# Tuning a minibinder against a DUF2158 protein

The target was a DUF2158 domain-containing protein from Pseudomonadota.

Target sequence: MKYADGQQIRLGDRVKLGKDENGKVVCLIEVGEYLPGEDWLYLKEGIMTRFPQFGHIHYKKAEEDLQLIARAGEPPK

Starting binder: NRQIIQKIKKIMQKIQKVAKKGEEGKEEAKKLIEELKKLLEELEDEEEIAMFRKIVKRFIRNMEEFLGLS

Folding the sequences together gives this model.
């Protein structure tokens, strides 16, 4: 699953949604990878993200307002 | 709107918990989804809430598809 700009979505990516820049990709459901405590594999498809303001957001396909800010282990923006 | 938003968030968490049970949780999830739809109608249309409303509508669509209710 890729962002709207074609970059691959990876576990631990820091993402933004509009003005909220504090989101994180916590589960790659179809790949079977997740951060500790973030097992969302029962949903079968897509990814799970978590935003402090909004909680968990499940995406079956990337939307243009979900944007990559930084990979895991890289300096945040 | 803040009280309504918090109620919506709690109901969404409950839906996820019961939907994880699959068929056993389907009827409870269906009832909770209908309550969630009613709460969405109670939200006032304001620019700052538009994103949250979109998030909740996406959640409902995804959950109904997961449960086979659509």

All structures and binding outcomes here were computed, and none was tested by experiment.

## 1. R58F+N62E+E65R

In the binder's third helix, Arg58 lay against target Tyr59 and paired with Glu63, Asn62 hydrogen-bonded to the target's His58 backbone and touched Lys60, and Glu65 paired with that lysine. Making these substitutions would, by prediction, severely compromise binding. The mutant could not be placed reliably on the target, perhaps because both salt bridges were removed and an arginine now faced Lys60.

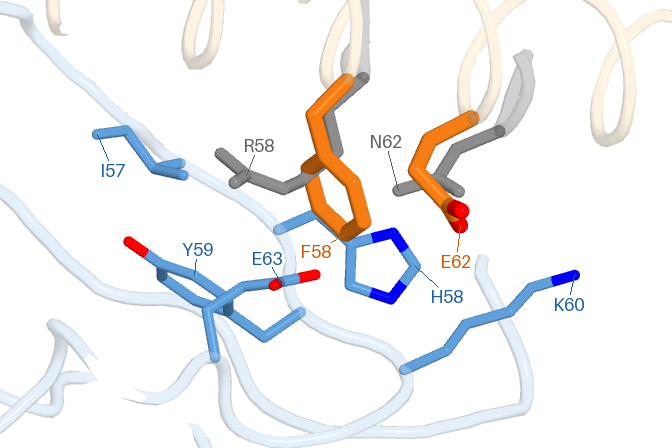
R58F and N62E near target His58, Tyr59, Lys60 and Glu63, with old side chains gray, new ones orange and target residues blue. Here and below, any dashes link polar atoms that lie close in one sampled model; the description keeps to bonds found in a majority of the models.

## 2. K14E+I55V

Binder Lys14 had no steady partner, while Ile55 nestled against target Leu17, Phe54 and Ile57. In the models, this mutant looked neither better nor worse than the starting binder, which remained the working design. Valine kept Phe54 and Ile57 but lost Leu17, suggesting that a slightly smaller branched side chain was tolerable.

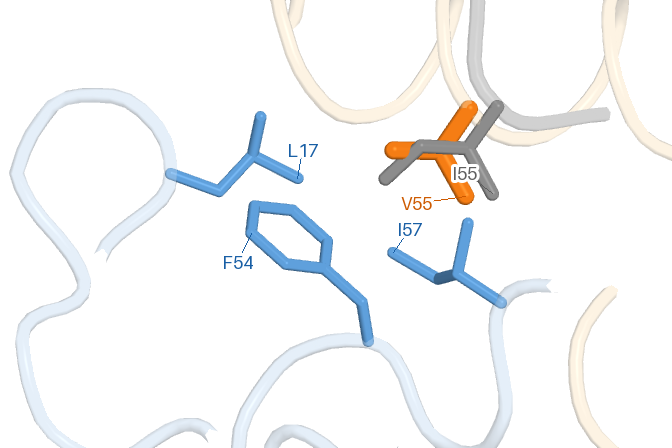
I55V beside target Leu17, Phe54 and Ile57.

## 3. K9Y+Q16M+F66M

Binder Lys9 hydrogen-bonded to the target's Gln53 backbone, Gln16 touched target Trp40 and made a backbone hydrogen bond with Tyr42, and Phe66 leaned on target Tyr42 and Leu43. With these substitutions included, the binder was expected to underperform the working design. Tyr9 traded its hydrogen bond for contact with target Phe54 and Gly55, Met16 added target His56, and Met66 kept the old partners. Losing the bond at position 9 or the ring at 66 may have outweighed the additions.

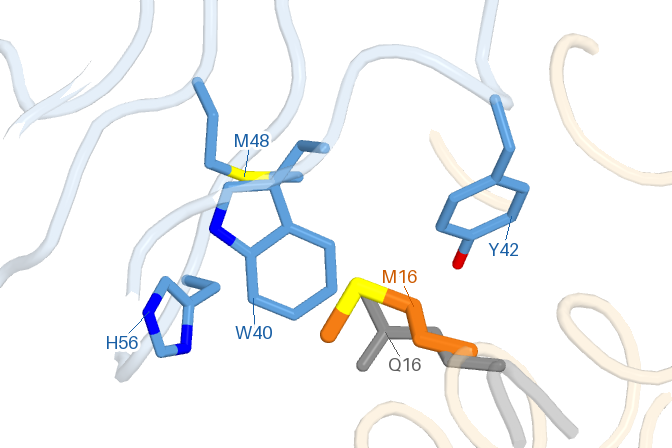
Q16M among target Trp40, Tyr42, Met48 and His56.

## 4. K20W+M51Y+N62Y

Binder Lys20 rested on target Tyr42, Met51 on target Leu17 and Phe54, and Asn62 engaged target His58 and Lys60. The predicted interaction lost much of its strength against the working design. No dependable binding arrangement emerged. Bulky rings may have crowded sites that had held slimmer side chains.

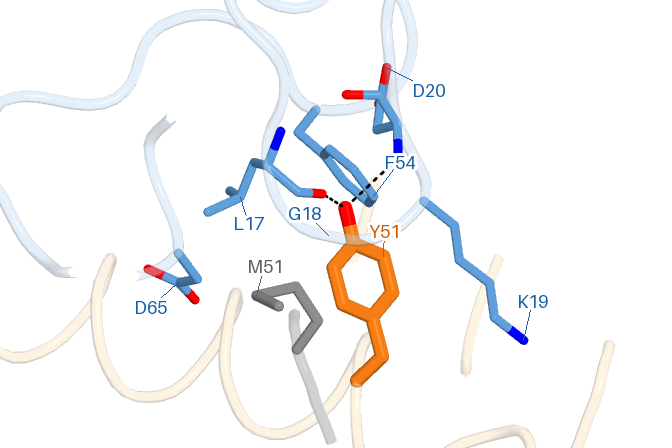
M51Y near target Leu17, Gly18 and Phe54.

## 5. I49T+F52M

In the binder's third helix, Ile49 made no lasting contact, and Phe52 met target Phe54. The models indicated that this pair would probably improve binding, and it entered the working design. Met52 still met Phe54, and Thr49 stayed uninvolved. Flexible methionine may have fitted the ring better, but the contacts did not explain the gain or single out either substitution.

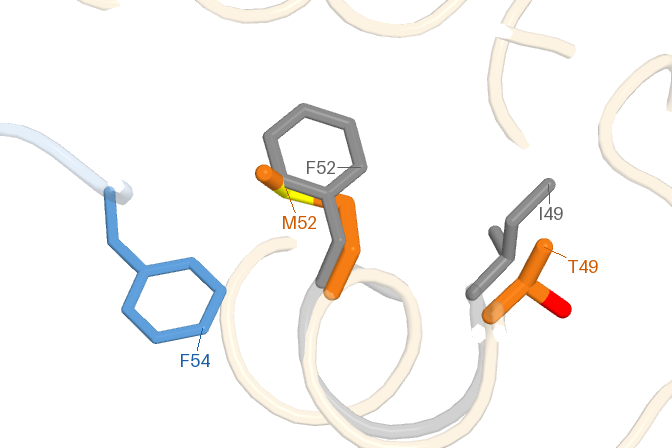
F52M and I49T with target Phe54.

## 6. K9A+K20E

In the binder's first helix, Lys9 now touched target Phe54 as well as bonding to Gln53, and Lys20 lay along target Tyr42. The binder bearing these substitutions was predicted to underperform the working design. Ala9 lost both contacts, while Glu20 kept Tyr42. Alanine's short reach was a plausible cause, though the charge reversal could also have mattered.

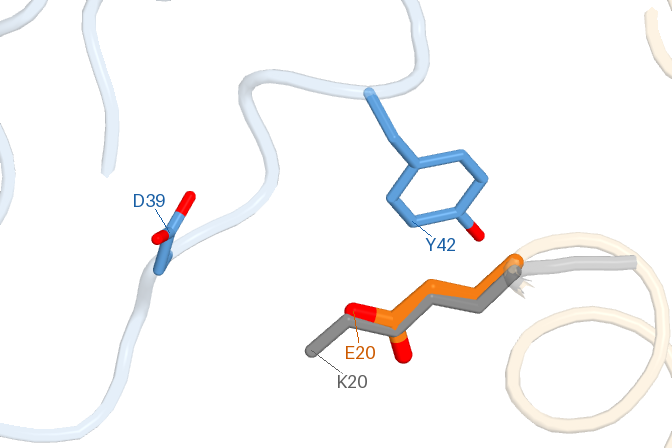
K20E near target Asp39 and Tyr42.

## 7. M51E+I55G+N62S

Binder Met51 and Ile55 covered the hydrophobic patch around target Leu17 and Phe54, while Asn62 held the target's His58 backbone. As modelled, the mutant looked like a far worse binder than the working design, and its position on the target was uncertain. Glutamate is costly to bury, glycine leaves a gap and loosens helices, and serine is shorter than asparagine, so each could have contributed.

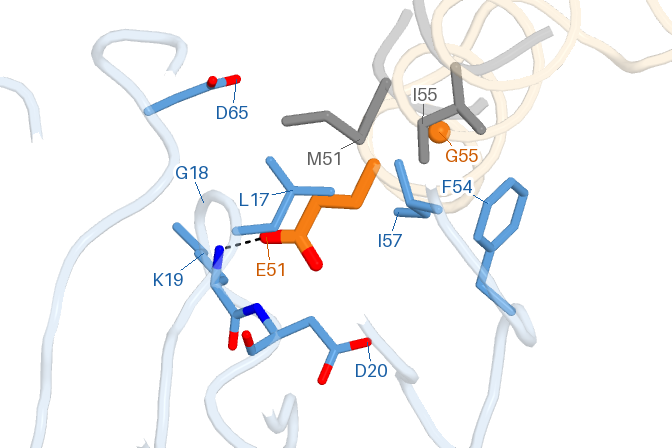
M51E and I55G near target Leu17, Phe54 and Ile57.

## 8. Q13K+Q16F

In the binder's first helix, Gln13 had no regular partner, and Gln16 engaged target Trp40 and Tyr42. With this pair included, the binder was expected to outbind the working design by a wide margin, and both substitutions were carried forward. Phe16 kept Trp40 and the backbone hydrogen bond with Tyr42, and also reached target Met48. A nonpolar ring likely suited these aromatic and sulfur-bearing neighbors better than an amide did. Lys13 found no steady contact, although its contribution was never separated out.

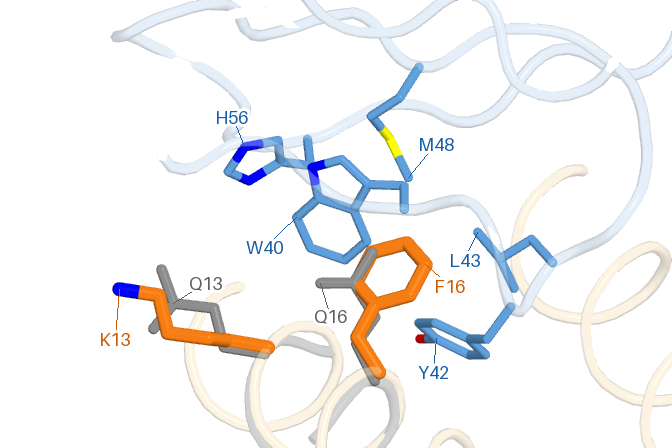
Q16F and Q13K with target Trp40, Tyr42 and Met48.

## 9. Q3M+I11L+S70N

Binder Gln3 and Ile11, in the first helix, and the terminal Ser70 all lacked persistent target contacts. The computed interaction gained strength over the working design, so all three substitutions were kept. The new residues were equally uninvolved, leaving the gain unexplained by contacts.

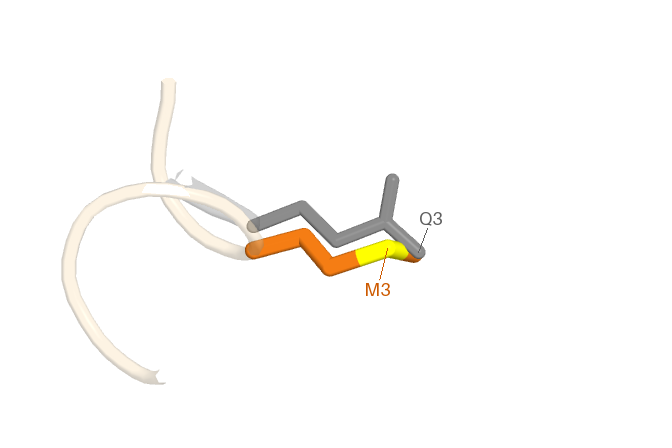
Q3M, with no target residue close enough to draw.

## 10. M52W+F66V

Binder Met52 touched target Phe54, and Phe66 spanned target Tyr42 and Leu43. These substitutions would probably compromise binding, according to the models. Trp52 retained Phe54, but Val66 reached only Leu43. Valine seemed too short to span both partners, as phenylalanine and methionine had, though tryptophan's bulk might have shared the blame.

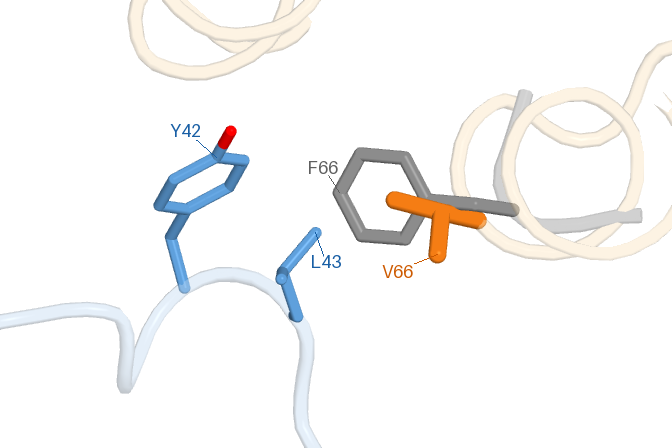
F66V beside target Tyr42 and Leu43.

## 11. K9A+I55A

Binder Lys9 engaged target Gln53 and Phe54, and Ile55 sat among target Leu17, Phe54 and Ile57. The double alanine mutant fell far below the working design in predicted binding. Ala9 lost its partners, and Ala55 merely grazed Ile57. Added packing of binder Phe16 against target His56, and binder Arg58 against target Glu63, apparently could not compensate. Since valine had been tolerated at 55, alanine may have trimmed away too much hydrophobic surface.

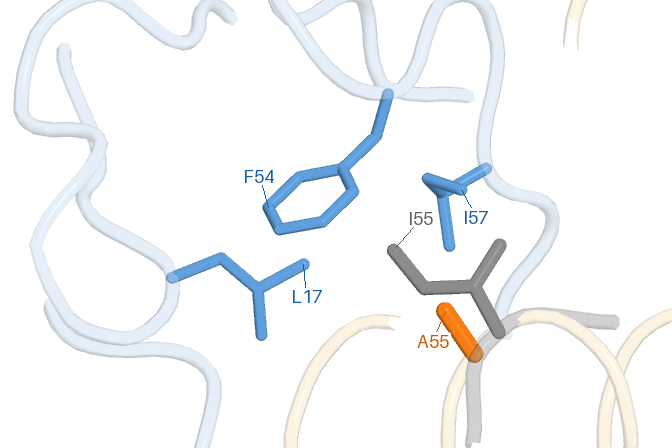
I55A facing target Leu17, Phe54 and Ile57.

## 12. F16R+E47K

Binder Phe16 pressed against target Trp40 and Met48, while Glu47 had no stable contact. In the predictions, this mutant looked like a worse binder than the working design. Arg16 kept Trp40 and the bond with target Tyr42, and exchanged Met48 for target His56, hydrogen-bonding to its backbone. Lys47 stayed uninvolved. The extra hydrogen bond probably did not repay putting a charge in a largely nonpolar site.

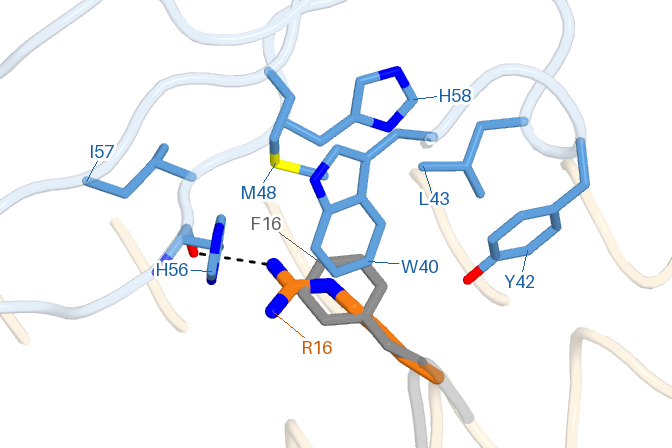
F16R among target Trp40, Tyr42, Met48 and His56.

## 13. K54H+I55Y

Binder Lys54 formed a salt bridge with target Asp65, and its neighbor Ile55 occupied the hydrophobic patch. With both substitutions present, the binder was expected to trail the working design badly. His54 only brushed target Glu63 and Asp65, while Tyr55 kept target Leu17, Phe54 and Ile57, and binder Arg58 gained a hydrogen bond to target Tyr59. The lost salt bridge, an awkward fit of the larger tyrosine, or both could have been responsible.

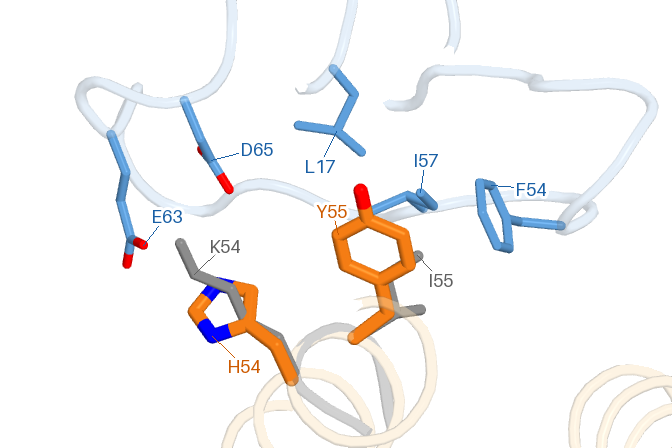
I55Y and K54H with target Leu17, Phe54, Ile57, Glu63 and Asp65.

## 14. F16W+I55M+R58T

Binder Phe16 met target Trp40 and Met48, Ile55 filled the patch around target Phe54, and Arg58 engaged target Tyr59 and Glu63. The modelled interaction weakened sharply against the working design, and no trustworthy complex resulted. Threonine could not have supplied arginine's charge or reach, but the other substitutions may also have disturbed the fit.

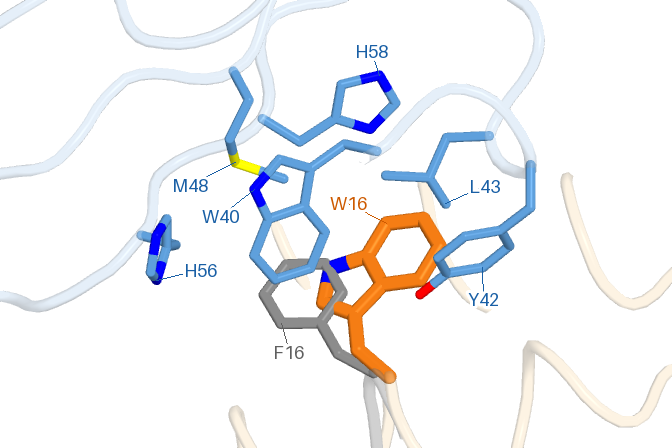
F16W overlaid on the working design's pose, near target Trp40, Tyr42 and Met48.

## 15. F16W+R61S+N62D

Binder Phe16 lay against target Trp40 and Met48, Arg61 skimmed target Glu63, and Asn62 bonded to the target's His58 backbone. Making these substitutions would, by prediction, greatly impair binding. Yet Trp16 added target Leu43 and His58, and Asp62 hydrogen-bonded to His58 and paired with target Lys60. Ser61 had no steady partner, but binder Lys9 and Arg58 gained bonds to the target backbone at Pro52 and His58, respectively.

These contacts did not explain the loss. One possibility was that aspartate, unlike asparagine, could not donate a side-chain hydrogen bond to the target backbone. Tryptophan may also have been too large.

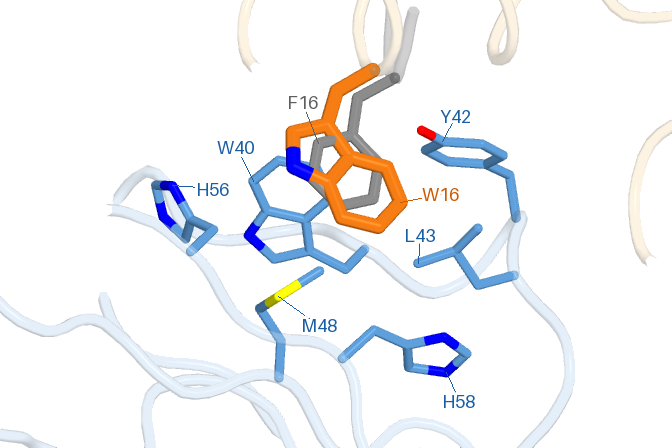
F16W among target Trp40, Leu43, Met48 and His58.

## 16. M12Y+F16L+K54N

Binder Met12 lightly touched target Phe54, Phe16 contacted target Trp40 and Met48, and Lys54 paired with target Asp65. The binder bearing these substitutions was predicted to fall far short of the working design. Tyr12 settled against target Phe54 and His56 and bonded to the latter's backbone, but Leu16 lost Met48, Asn54 lost the salt bridge, and binder Met51 lost target Phe54. The tyrosine's new contacts seemingly counted for less than those given up.

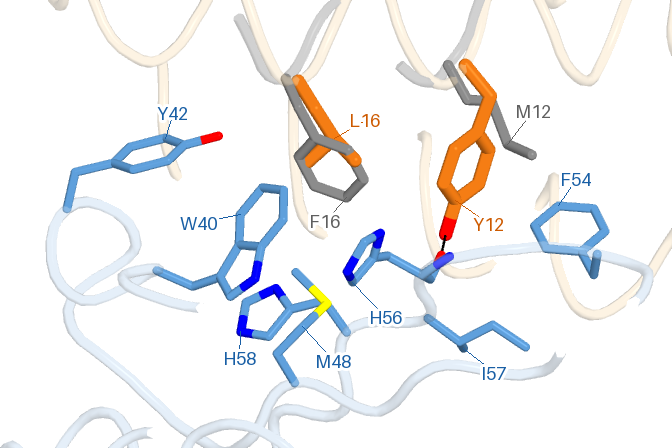
F16L and M12Y with target Trp40, Met48, Phe54 and His56.

## The final design and what the target favored

Mutant 9 was the best overall, carrying Q3M+I11L+Q13K+Q16F+I49T+F52M+S70N. It was predicted to bind far better than the starting binder, through a confidently modelled interface.

Final sequence: NRMIIQKIKKLMKKIFKVAKKGEEGKEEAKKLIEELKKLLEELEDEEETAMMRKIVKRFIRNMEEFLGLN

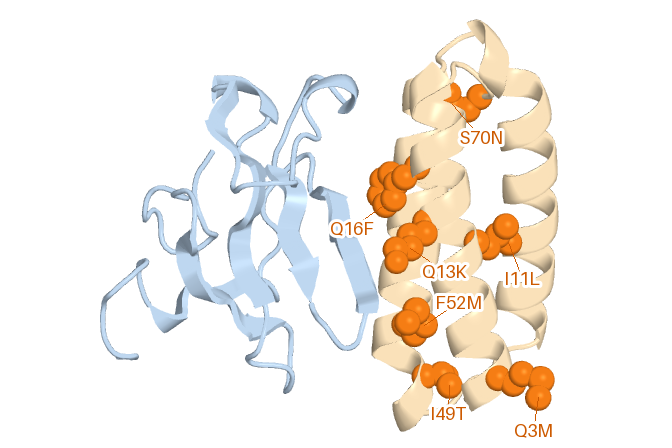
The final complex, with the target pale blue, the binder pale orange and side chains that differ from the start as orange spheres.

The predictions favored a binder that covered two hydrophobic areas. Around target Trp40, Tyr42, Leu43 and Met48, they preferred phenylalanine at binder positions 16 and 66, with Lys20 alongside. Over target Leu17, Phe54 and Ile57, they preferred methionine at binder positions 51 and 52 and a medium, branched side chain at 55, either isoleucine or valine.

They also favored keeping the polar contacts: binder Lys9 and Asn62 bonding to the target backbone, binder Lys54 and Arg58 facing target Asp65 and Glu63, and binder Glu65 facing target Lys60. Mutants fared worse when they removed these contacts, put charge into the hydrophobic areas, or made position 55 tiny or aromatic, even when new contacts appeared. Because substitutions always came in groups, each of these preferences remained an inference.